Mutations in an antibody Fv modelled against a TipAS antibiotic-recognition domain

The Fv covered a largely helical surface of a TipAS antibiotic-recognition domain-containing protein from Paenibacillaceae, where aromatic and methionine side chains lay beside charged ones. All structures and changes in binding described here came from calculation, not experiment.

Target sequence: MREQNEHLKQAYDFDLLESVQIDSEAMNEMASQAAVFMSEMGRALKAGVKHTDEHVFDAIRSHLAFLNQQGHSLSAADFALQTRFFLEDDFHLRMLEGQQTGLAYYLAAAADAYASS

Starting Fv: VH: EVQLVESGGGLMRPGGSLKLSCAASGFTSINPIMSWVRQTPEKRLEWVAYIDQPLGMAYYADTEKGRFTISRDNAKNTLYLQLSSLKIEDTAMYYCVRLDFPPRLKFYWGQGTSVTVSS VL: DIKMTQSPSSMYASLGERVTFTCKASQDIDGEVSWFQQRPGKSPKTLIYRASNLEDGVPSRFSGSGSGQDYSLTISSLEYEDMGVYFCLQLYSYSLTFGGGTKLELK

The prefixes H: and L: mark the heavy and light chains, and unprefixed residues belong to the target. Numbering runs sequentially along each chain and follows no antibody scheme. Each design was built from, and compared with, the best design so far.

1. H:Y50H + H:D52S + L:E32R was predicted to be damaging. In CDR-H2, H:Tyr50 had grazed Phe91 and H:Asp52 had hydrogen-bonded to His92. In CDR-L1, L:Glu32 had formed a salt bridge with Arg94 while lying near the like-charged Asp90. Serine may have been too short to reach His92, and the new arginine may have been repelled by Arg94, but no reliable pose emerged to test either idea. The starting design was kept.

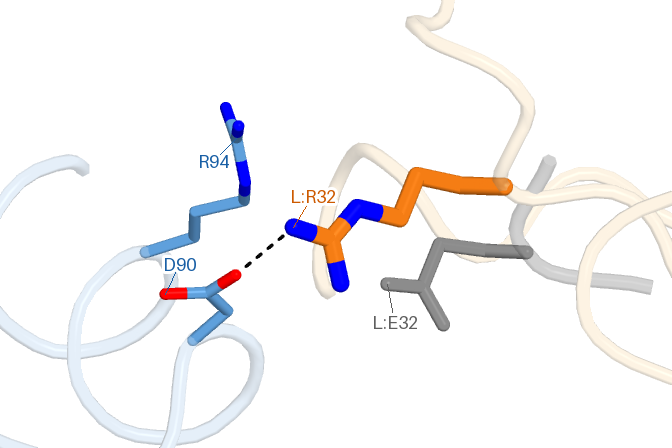
L:E32R near Asp90 and Arg94, with the old side chain in gray, the new one in orange and target residues in blue. Dashes in these pictures mark polar contacts in a single prediction; the text counts only contacts that most of the models share.

2. H:L55D + H:G56A + L:L96F was strongly disfavored by the calculation. H:Leu55 of CDR-H2 had packed against Phe86, His92, Met95 and Leu96, and its neighbor H:Gly56 had brushed Met30, Ala31 and Ala34. L:Leu96 of CDR-L3 had rested on Phe91. The mutant could not be placed with confidence. Burying a carboxylate in the mostly nonpolar site of H:Leu55 would be costly and was a plausible cause, although the mutations were not separated. None was retained.

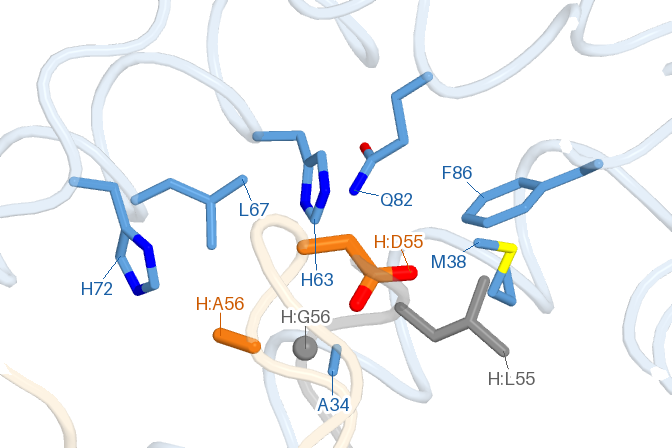
H:L55D and H:G56A with nearby target residues, including Ala34, Leu67 and Phe86.

3. H:G56L + H:A58I + L:E55D was predicted to be advantageous. Where glycine had hardly reached the target, H:Leu56 packed against Ala34 and Leu67. H:Ile58, also in CDR-H2, met Ala31, whereas alanine had made no lasting contact. Position L:55 in CDR-L2 had no steady partner before or after. The pose shifted, bringing H:Ile51 onto Met27, H:Pro54 onto Phe85 and L:Tyr94 onto Met95. Small target side chains such as alanine leave room for larger hydrophobic partners, which probably contributed to the joint gain. This became the best design so far.

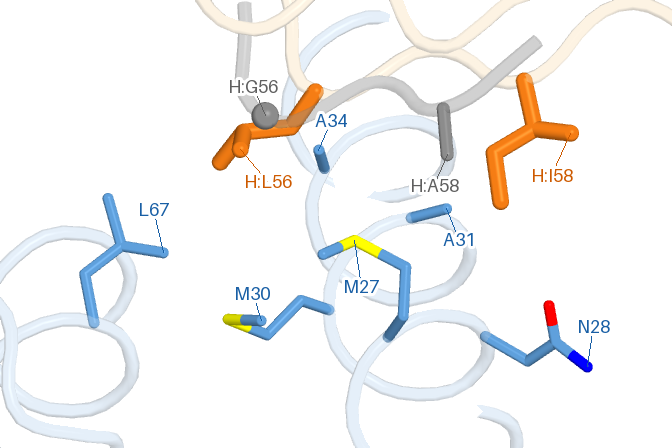
H:G56L and H:A58I beside target residues including Ala31, Ala34 and Leu67.

4. H:D52F was expected to hurt binding. The aspartate had packed against His92 and hydrogen-bonded to it, and the phenylalanine variant gave no dependable pose. A phenyl ring cannot replace that bond and needs more room, so the result suggested that a small polar partner suited His92. Aspartate was kept.

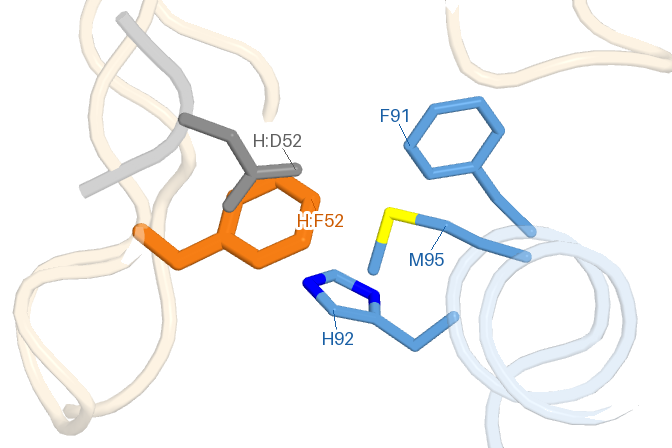
H:D52F with Phe91, His92 and Met95.

5. H:N31Y was predicted to stabilize the complex greatly. The CDR-H1 asparagine had only skimmed Gln82. Tyrosine packed against Gln82 and Phe85 and formed a hydrogen bond to the Gln82 backbone, while a shift in pose brought H:Pro54 onto Gln82. A long aromatic side chain with a polar tip seemed well matched to a helix presenting both a ring and polar groups. The mutation was carried forward.

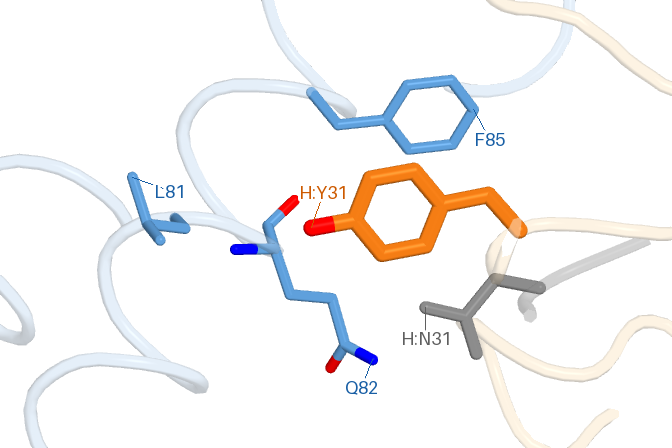
H:N31Y with Leu81, Gln82 and Phe85.

6. L:L96I was predicted to be tolerated, with essentially no change in binding. Leucine touched Phe91 only lightly at this stage, and isoleucine made no steady contact in a shifted pose. Exchanging similar aliphatic side chains at so marginal a contact apparently mattered little. The best design so far kept its leucine.

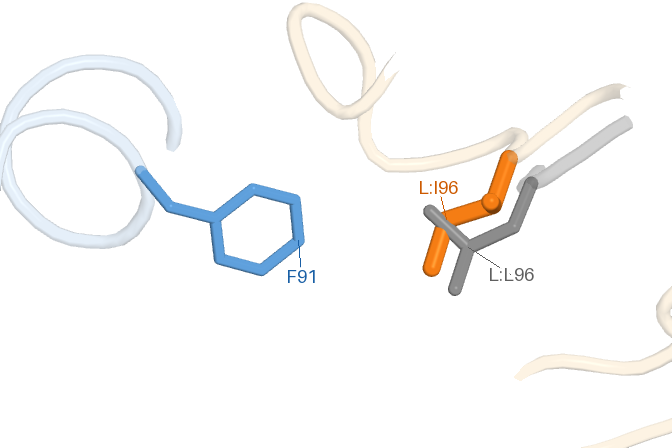
L:L96I beside Phe91.

7. H:P32A + H:F107Y + L:E32A was favored by the calculation. Neither heavy-chain position, in CDR-H1 and CDR-H3 respectively, held a steady contact before or after. L:Ala32 only brushed Arg94, giving up the glutamate's salt bridge but also removing a negative charge from beside Asp90. In the shifted pose, L:Arg50 of CDR-L2 paired with Asp90 as well as Asp89, while H:Pro54 left Gln82 and His92. A better charge balance around the aspartates may have outweighed these losses, though indirect heavy-chain effects could not be excluded. All three mutations were carried forward.

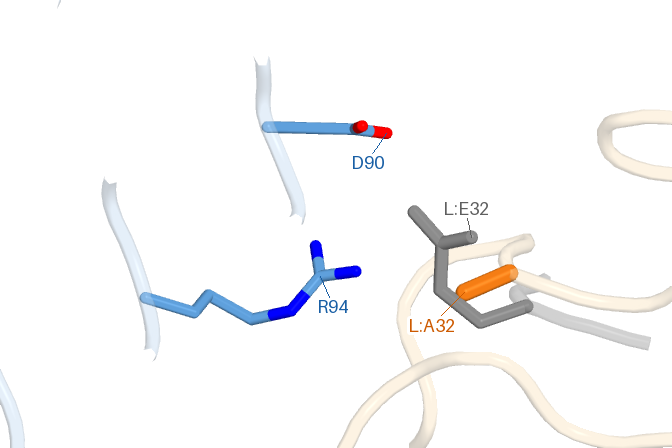
L:E32A with Asp90 and Arg94.

8. H:L55H + L:R50K + L:Y94I was predicted to destabilize the complex severely. H:His55 left the leucine's site around Phe86 and Met95 and lay against Met30, Leu67 and His72. As the pose moved, H:Leu56 reached Phe37 and Phe79, but H:Asp52 lost its bond to His92. L:Lys50 scarcely reached Asp90 and kept neither salt bridge, whereas L:Ile94 still packed on Met95. The new contacts apparently did not compensate for the displaced CDR-H2 and lost charge pairing. The design was set aside.

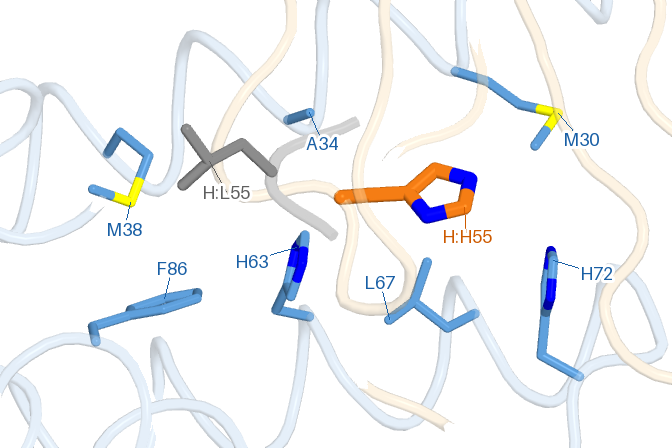
H:L55H among target residues including Met30, Leu67, His72 and Phe86.

9. For H:L55V + H:F101M + L:Y94N, the calculation predicted heavy damage. The shorter H:Val55 retained Phe86 and His92 but no longer reached Met95 or Leu96. H:Met101 in CDR-H3 kept the phenylalanine's partners, Phe85, Asp89, Phe91 and His92, and L:Asn94 stayed on Met95. The shifted pose also separated H:Leu56 from Ala34 and L:Arg50 from Asp90. An underfilled hydrophobic site was one likely cost, and replacing aromatic rings may have weakened the contacts that persisted. The mutations were dropped.

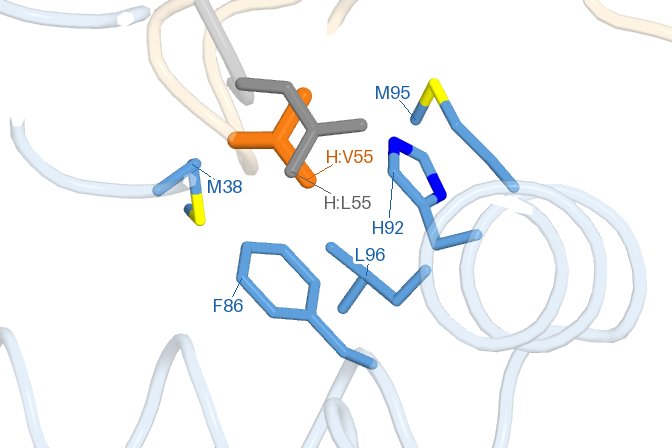
H:L55V with target residues including Phe86, His92, Met95 and Leu96.

10. H:I51V + H:L55S + L:Y92F was expected to hurt considerably. H:Val51 still met Met27, and L:Phe92 in CDR-L3 preserved both packing and a backbone hydrogen bond with Arg94. H:Ser55, however, retained only Phe86 among the leucine's partners, and H:Tyr31 lost its packing on Gln82. The contacts pointed to the small, polar serine as the likeliest cause, without isolating it. The best design so far was unchanged.

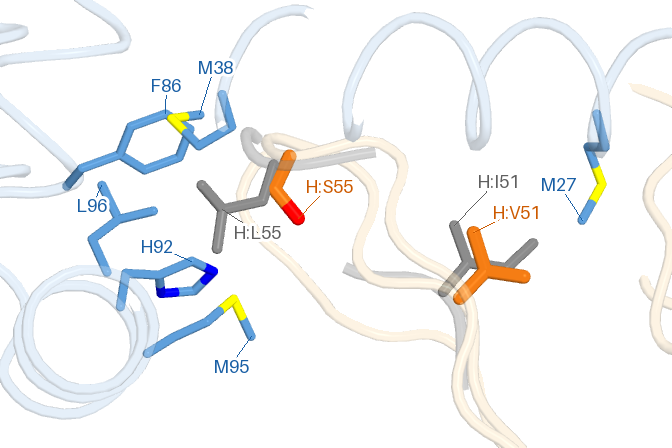
H:L55S and H:I51V with target residues including Met27, Phe86, His92 and Met95.

11. On its own, H:F101T was predicted to be highly damaging. Threonine packed on Asp89 and hydrogen-bonded to it, but abandoned Phe85, Phe91 and His92. The pose shifted, adding contacts of H:Pro54 with His92 and H:Pro102 with Asp89, while H:Leu56 left Ala34 and L:Arg50 lost its salt bridge to Asp89. A hydrogen bond appeared to be a poor exchange for a large ring seated among the target's aromatic side chains. Phenylalanine was retained.

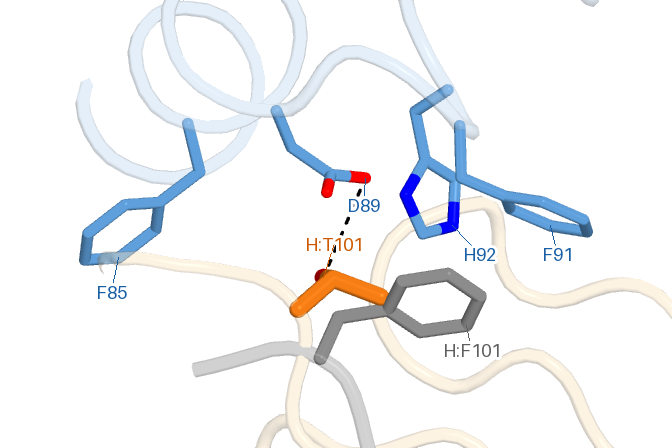
H:F101T with Phe85, Asp89, Phe91 and His92.

12. The calculation sharply disfavored H:L55I + L:S93R + L:L96G. In a shifted pose, H:Ile55 kept all of the leucine's partners and added Met38. L:Arg93 in CDR-L3 packed against Arg94, where serine had only grazed Phe91, and L:Gly96 gave up the leucine's contact with Phe91. L:Tyr94 gained a hydrogen bond to the Met95 backbone. These contacts did not readily explain so large a predicted loss. Adjacent positive charges, a cavity or loop flexibility from glycine, and the different branching of isoleucine were all possible causes. The design was not pursued.

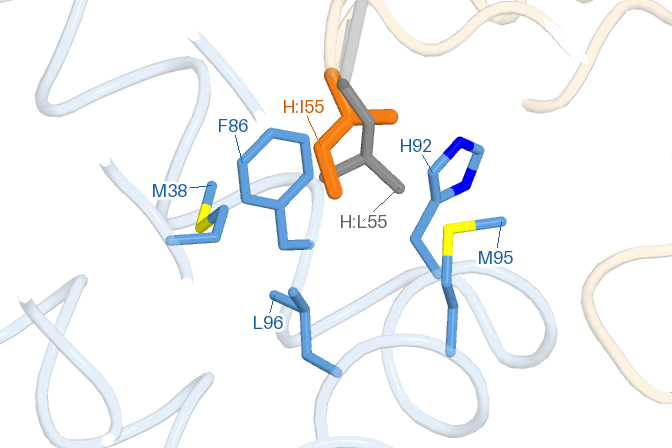
H:L55I with Met38, Phe86, His92, Met95 and Leu96.

13. H:Y31S + L:R50G + L:L91W was predicted to destabilize the complex markedly. H:Ser31 lost the packing on Gln82 and Phe85, and L:Gly50 lost the salt bridges to Asp89 and Asp90. L:Trp91 in CDR-L3 packed on Phe91 and Arg94, but the backbone hydrogen bonds from L:91 and L:92 to Arg94 disappeared. The shift also drew H:Pro54 from Phe86 to His92, and H:Met57 replaced H:Leu56 against Ala34. With both chains losing contacts, no single mutation could be blamed, and none was kept.

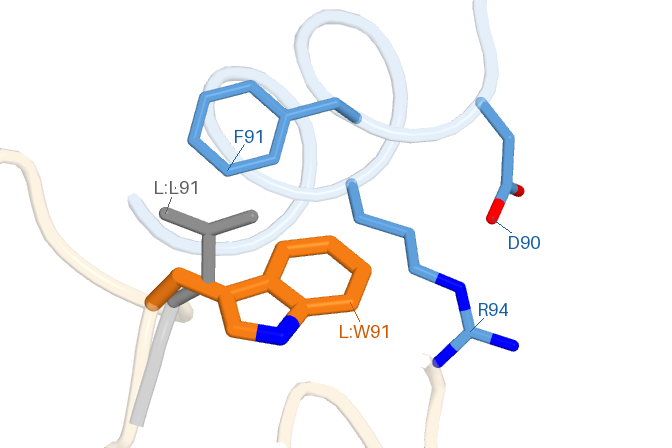
L:L91W with Asp90, Phe91 and Arg94, the old binder being laid onto the new pose.

14. H:Y31V + H:Y50I + H:P54T was expected to hurt. H:Val31 kept Gln82 and Phe85 and added Phe86 and His92, H:Ile50 lost the tyrosine's faint contacts with Phe91 and Met95, and H:Thr54 traded Phe85 for Gln82 while staying on Phe86. The shifted pose brought H:Ile30 to Leu81 and Gln82, and L:Tyr94 to Phe91. However, H:Leu55 withdrew from Met95 and Leu96, and H:Asp52 no longer packed on His92. Gains around CDR-H1 seemed to come at the expense of CDR-H2, perhaps because the loop had lost its rigid proline. These mutations were discarded.

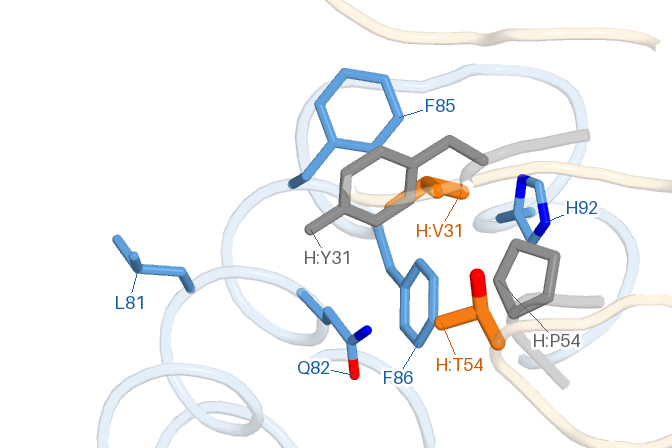
H:Y31V and H:P54T with Leu81, Gln82, Phe85, Phe86 and His92.

Design 7 was the best overall. It carried H:N31Y + H:P32A + H:G56L + H:A58I + H:F107Y + L:E32A + L:E55D, had a confidently modelled interface and was predicted to bind far better than the starting Fv.

Final Fv: VH: EVQLVESGGGLMRPGGSLKLSCAASGFTSIYAIMSWVRQTPEKRLEWVAYIDQPLLMIYYADTEKGRFTISRDNAKNTLYLQLSSLKIEDTAMYYCVRLDFPPRLKYYWGQGTSVTVSS VL: DIKMTQSPSSMYASLGERVTFTCKASQDIDGAVSWFQQRPGKSPKTLIYRASNLDDGVPSRFSGSGSGQDYSLTISSLEYEDMGVYFCLQLYSYSLTFGGGTKLELK

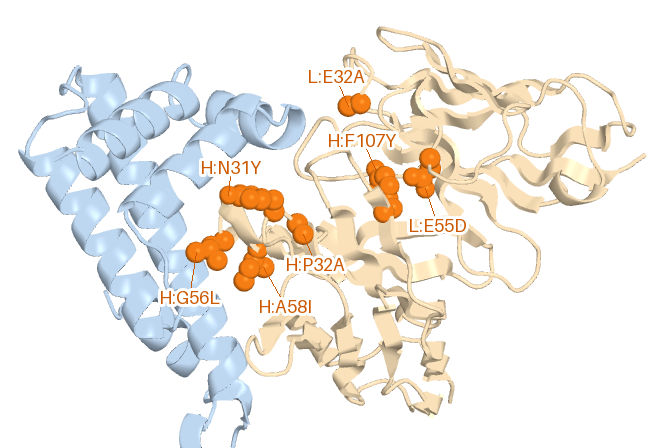
The final complex, with the target in pale blue, the binder in pale orange and side chains that differ from the start as orange spheres.

The predictions favored large hydrophobic side chains against this target, supported by a few well-placed polar groups. The clearest evidence, from single mutations, was for tyrosine at H:31 against Gln82 and Phe85, phenylalanine at H:101 among Phe85, Phe91 and His92, and aspartate at H:52 bonded to His92. Leucine was preferred at H:55, against Phe86, His92, Met95 and Leu96. Every design that replaced it was strongly disfavored, although each carried other mutations. Bulky aliphatic residues at H:56 and H:58 were favored as part of one design and covered Ala31, Ala34 and Leu67.

On the light chain, the preferred arrangement placed arginine at L:50 against Asp89 and Asp90, a small neutral residue at L:32, and the CDR-L3 backbone within hydrogen-bonding reach of Arg94. The calculations argued against a small polar residue at H:101, a bulky ring at H:52 and, less directly, shorter or polar side chains at H:55 and new positive charge beside Arg94. Added contacts were generally not favored when they came with the loss of the established ones around Phe85, His92 and Met95.